# Mutating a helical minibinder against a response regulatory domain

The starting design is a 77-residue minibinder that rests its third and fourth helices against the target, a response regulatory domain-containing protein.

Target sequence: MISIPDLRVILIDDNEVDLLLHEKLIAIQQISRTILAFNNANKALEFLSSNITLPRIPPTIILLDIQMPEMDGFEFLEAFDSYPAKIKSQCHVIMVSSSLDYSDISRTYANPMVVKLLKKPLLAKELTTAVADIFRDFS

Starting binder: MSKEEKLAKLAEKAVKLIEKVAKENGIDEDDVKNVIDKLESGDLDEDTIYEVFKVLFTKDIDEDDYEVIIELAEVMV

All structures and binding effects here come from computational prediction, with no laboratory testing behind them.

Binder residues Y50, F53, K54 and F57 on helix 3 cover a mostly nonpolar helical surface formed by target L21, K24, L25 and I28. Helix 4 and the binder's tail extend this coverage to target V17, L20 and P121. At the edge, binder D60 hydrogen-bonds to the backbone of target K125, and binder E63 forms a salt bridge with target K119.

Each step mutates the best design so far, called the parent, and is compared with it.

## 1. Y66K

Y66K is predicted to be highly damaging. The parent's tyrosine, on helix 4, lies against target L21 and P121, while the lysine variant has no reliable pose. A flexible, charged side chain is probably a poor substitute for a ring on this nonpolar surface.

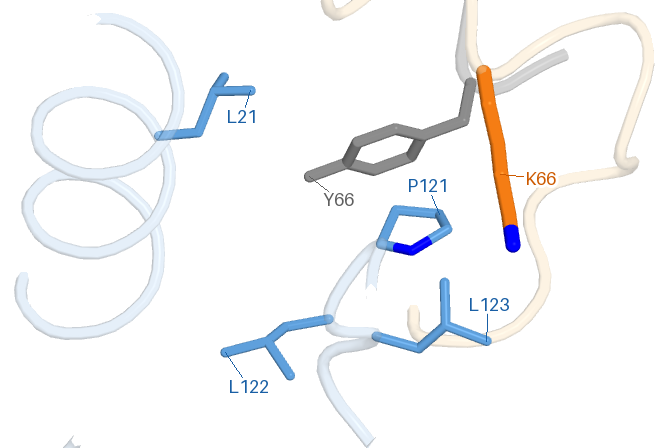
Y66K laid onto the parent's pose near target L21, P121 and L123, with the old side chain gray, the new one orange and target residues blue. Each close-up shows one of several predicted models, with close polar atoms joined by dashes; the description keeps to bonds found in a majority of the models.

## 2. F57S

F57S is predicted to diminish binding sharply. The phenylalanine spans target L21, K24, L25 and I28, and its backbone hydrogen-bonds to Q29. With serine, no convincing complex emerges, likely because a small polar side chain leaves this patch uncovered.

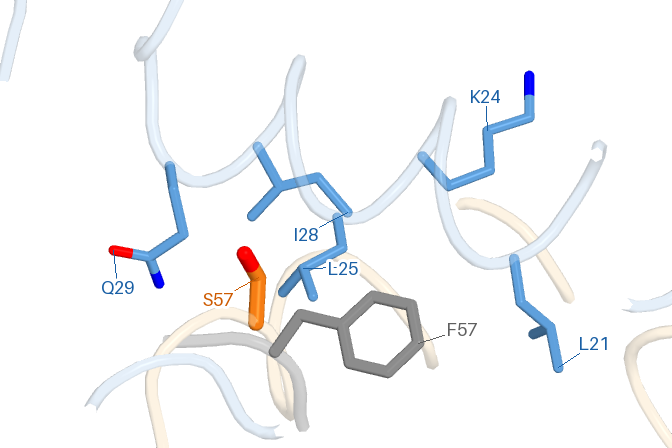
F57S overlaid on the parent's pose beside target L21, K24, L25, I28 and Q29.

## 3. F57L and K59F

Together, F57L and K59F are predicted to boost binding greatly. Leucine gives up target L21 but keeps K24, L25, I28 and the backbone bond to Q29. Loop position 59 only grazes target A124 with either side chain. Nearby, the backbone of binder T58 gains a hydrogen bond to Q29, and binder Y50 loses I28.

Leucine may let the end of helix 3 settle more comfortably, though neither mutation is tested alone. Both carry forward into the new parent.

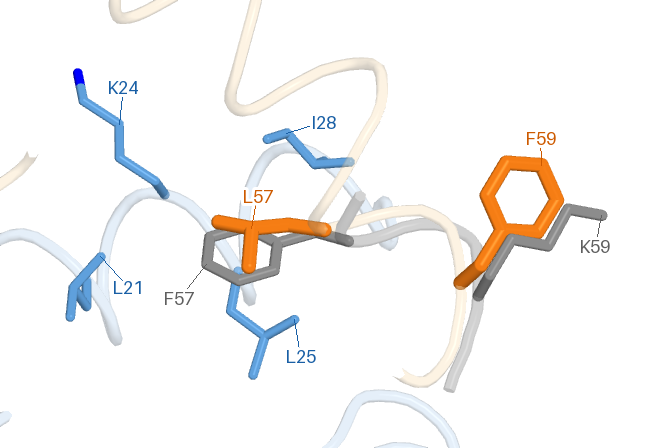
F57L and K59F, with target L21, K24, L25 and I28.

## 4. V77N

V77N is predicted to be very damaging. The binder's terminal valine touches target E16, V17 and L20, and the asparagine variant cannot be placed with confidence. A polar amide presumably makes a poor cover for V17 and L20.

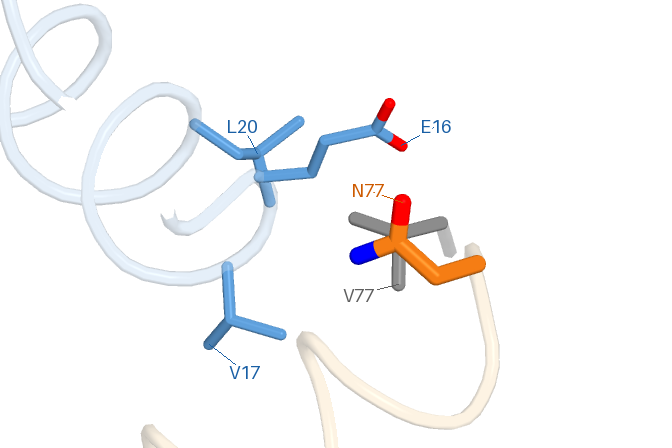
V77N superimposed on the parent's pose near target E16, V17 and L20.

## 5. A73I

A73I is predicted to diminish binding severely. Alanine on helix 4 sits against target L21, and isoleucine leaves the pose uncertain. Although isoleucine suits a greasy surface chemically, there may be room here for little more than a methyl group.

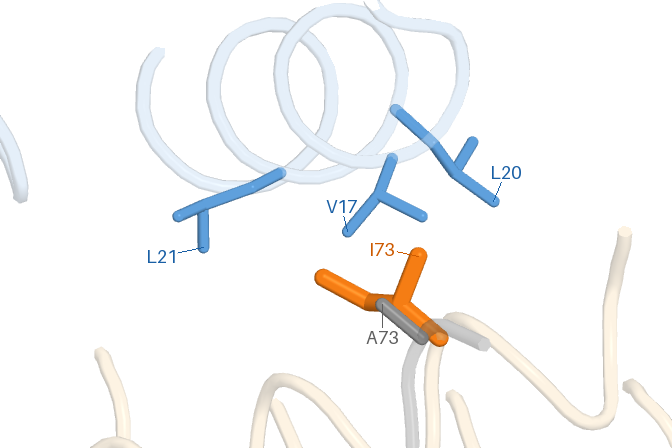
A73I beside target V17, L20 and L21.

## 6. D60F

D60F is predicted to be strongly damaging. The loop aspartate hydrogen-bonds to the backbone of target A124 and K125. Phenylalanine leans on those residues but cannot make the bonds. Binder Y66 gains a bond to the backbone of target L122, which apparently does not compensate for losing this polar anchor.

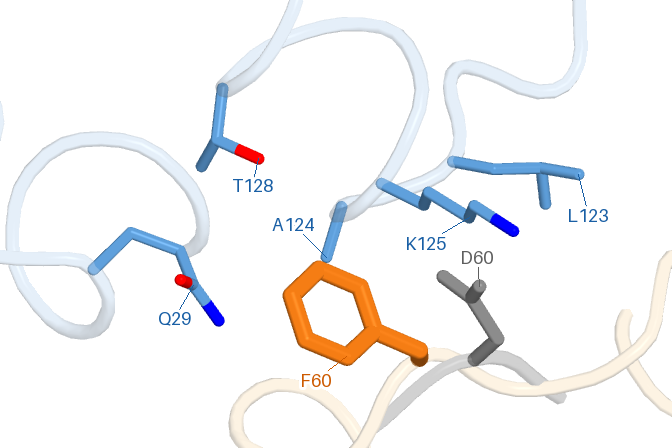
D60F among target Q29, L123, A124, K125 and T128.

## 7. D60I and A73L

Combining D60I with A73L is predicted to diminish binding greatly. The variant has no dependable pose. Isoleucine cannot reproduce the aspartate's bonds to target A124 and K125, and leucine adds bulk against target L21. Either could be responsible, given steps 5 and 6.

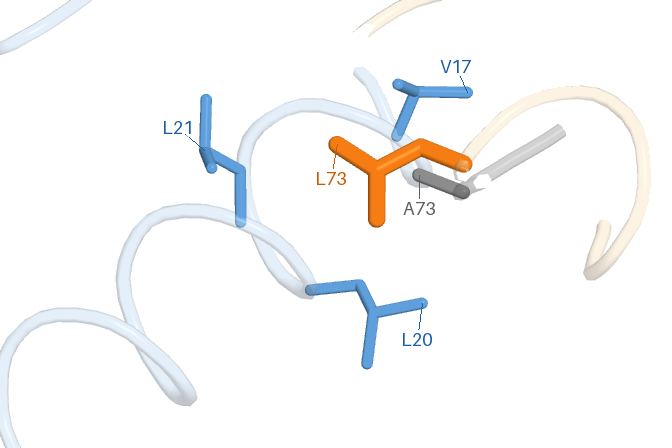
A73L near target V17, L20 and L21.

## 8. L57V

L57V is predicted to be severely damaging. Leucine reaches target K24, L25 and I28, whereas valine yields no trustworthy arrangement. Being hydrophobic seems insufficient here: valine is shorter, and its branching next to the backbone is less suited to a helix.

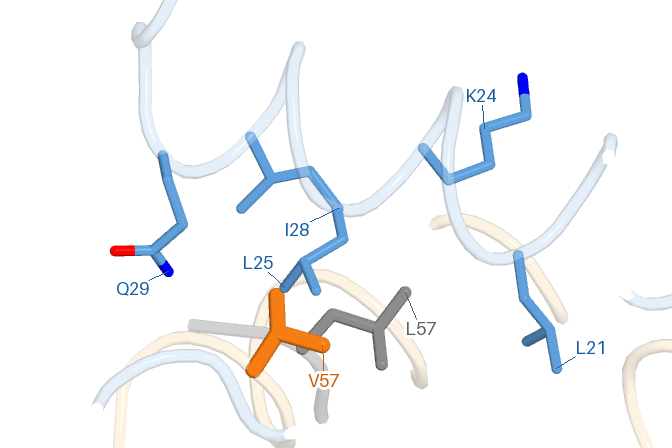
L57V with target L21, K24, L25, I28 and Q29.

## 9. T58N

T58N is predicted to diminish binding. Threonine, at the end of helix 3, bonds to target Q29 through its backbone, while asparagine uses its side chain. Binder Y50 regains target I28, and binder D60 picks up L123. The backbone bond may hold the helix more firmly, but the contacts do not clearly explain the decline.

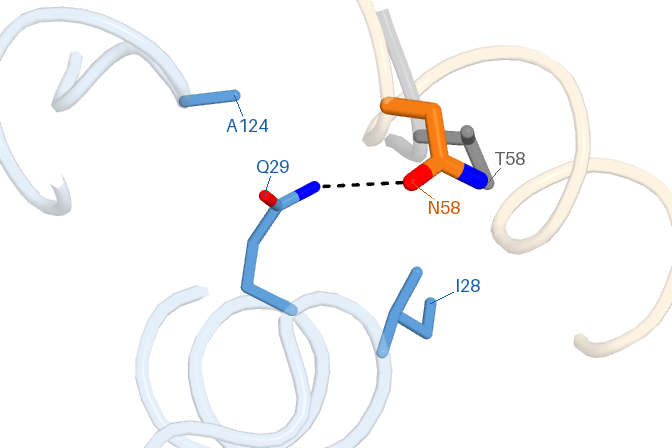
T58N next to target I28, Q29 and A124.

## 10. I69L

I69L is predicted to be advantageous. Both side chains contact target L21 from helix 4. With leucine, binder E63 regains its contact with target P121, and binder Y66 regains L21. Moving the branch point outward may seat the helix more snugly without adding volume. This variant becomes the parent.

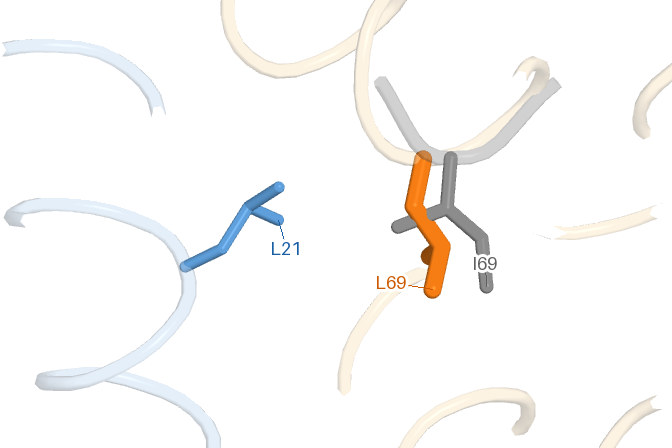
I69L against target L21.

## 11. A73K and V77I

The A73K and V77I pair is predicted to be highly damaging. The binder adopts a different pose, in which position 73 leaves target L21 to touch V17 and form a salt bridge with D18. Position 77 loses target E16 and L20 and finds no consistent partner. Lysine may not fit the alanine's space, although isoleucine could share the blame.

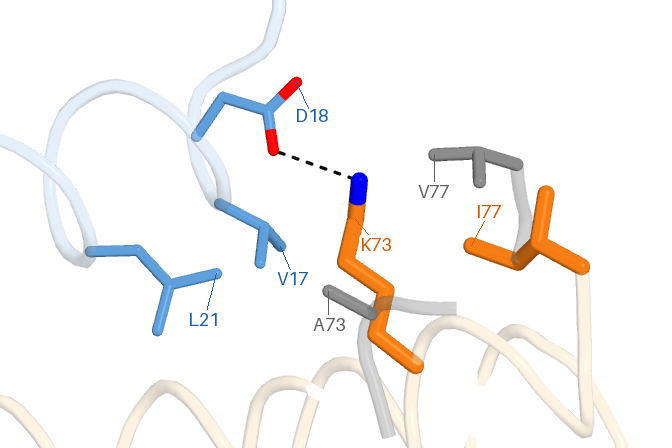
A73K and V77I near target V17, D18 and L21, with the old binder laid onto the new pose.

## 12. L57P

L57P is predicted to diminish binding drastically. No credible pose replaces the parent's hold on target K24, L25, I28 and Q29. Proline lacks leucine's reach and a backbone NH, so it probably both uncovers the patch and distorts helix 3.

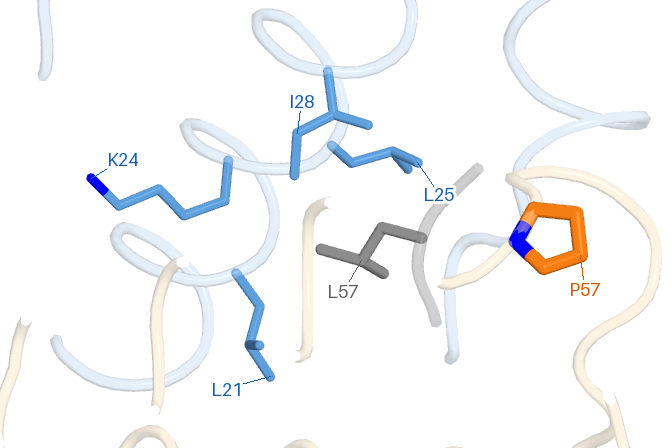
L57P placed on the parent's pose beside target L21, K24, L25 and I28.

## 13. F53Y

F53Y is predicted to be very damaging. Tyrosine keeps phenylalanine's contacts with target L21 and K24 and adds L20, but binder L69 loses L21. The extra hydroxyl may be awkward in this nonpolar space and disturb the neighboring packing.

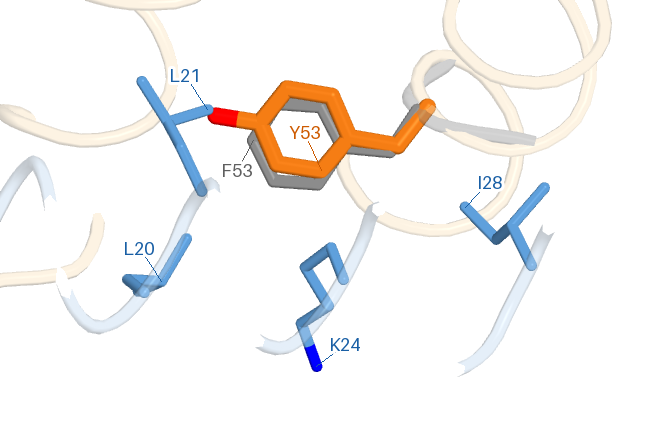
F53Y among target L20, L21, K24 and I28.

## 14. Y50W and L57Y

Y50W with L57Y is predicted to diminish binding substantially. Tryptophan adds target I28 to the existing K24 contact, and tyrosine adds L21 to leucine's partners. Meanwhile, binder D60 loses its bond to the backbone of target A124. The larger rings touch more of the target but may displace the binder's loop. Their separate effects are unknown.

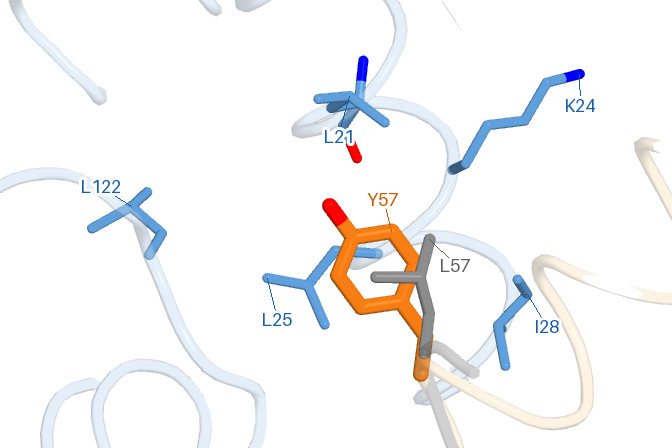
L57Y with target L21, K24, L25, I28 and L122.

## 15. K54Y and D60E

K54Y and D60E together are predicted to be tolerated, with about the same binding as the parent. Tyrosine touches target I28 as lysine does. Glutamate keeps the bond to the K125 backbone but loses the A124 bond and the packing against K125. Binder F53 gains target L20, and binder A73 gains V17. Retaining a carboxylate may preserve enough of the anchor, though the mutations could also offset each other. Neither is kept.

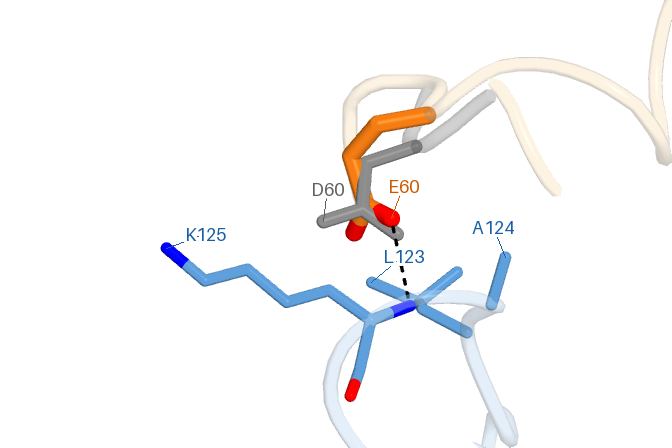
D60E beside target L123, A124 and K125.

## 16. I27V

I27V is predicted to be neutral. This binder loop position makes no consistent target contact with either residue, so trimming a methyl group likely leaves the interface alone. The parent is retained.

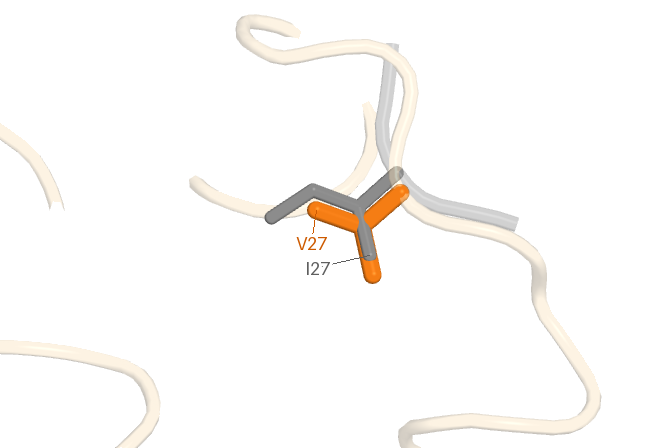
I27V, with no target residue close enough to be drawn.

## The resulting design

The best design is the one from step 10, carrying F57L, K59F and I69L. Its interface is modelled with confidence, and it is predicted to bind far better than the start.

Final binder: MSKEEKLAKLAEKAVKLIEKVAKENGIDEDDVKNVIDKLESGDLDEDTIYEVFKVLLTFDIDEDDYEVLIELAEVMV

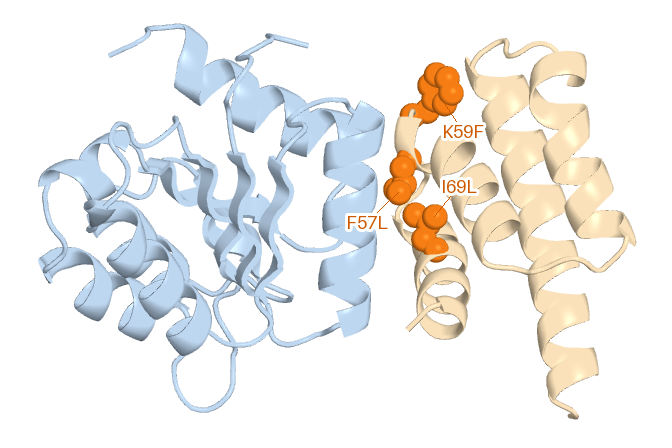
The final complex, with the target pale blue, the binder pale orange and the mutated side chains as orange spheres.

## What this target wants

The predictions favor closely fitted nonpolar side chains over target L20, L21, K24, L25 and I28. On the binder, that means phenylalanine at 53, leucine at 69 and a small alanine at 73. The preferred residue at 57 is leucine, with the caveat that it arrives alongside K59F. Binder Y66 covers target L21, P121 and L123, and binder V77 covers E16 and L20.

Around this core, the models favor a carboxylate at binder position 60 facing the backbone of target A124 and K125, and backbone bonds from binder L57 and T58 to target Q29. The salt bridge from binder E63 to target K119 is present in the final design but never tested directly.

The predictions argue against bulk at 73, a hydroxyl on the ring at 53, short side chains or proline at 57, and hydrophobic replacements at 60. Lysine at 66 and asparagine at 58 or 77 also fare poorly. Several variants gain contacts yet lose predicted binding, so fit appears to matter more than added coverage.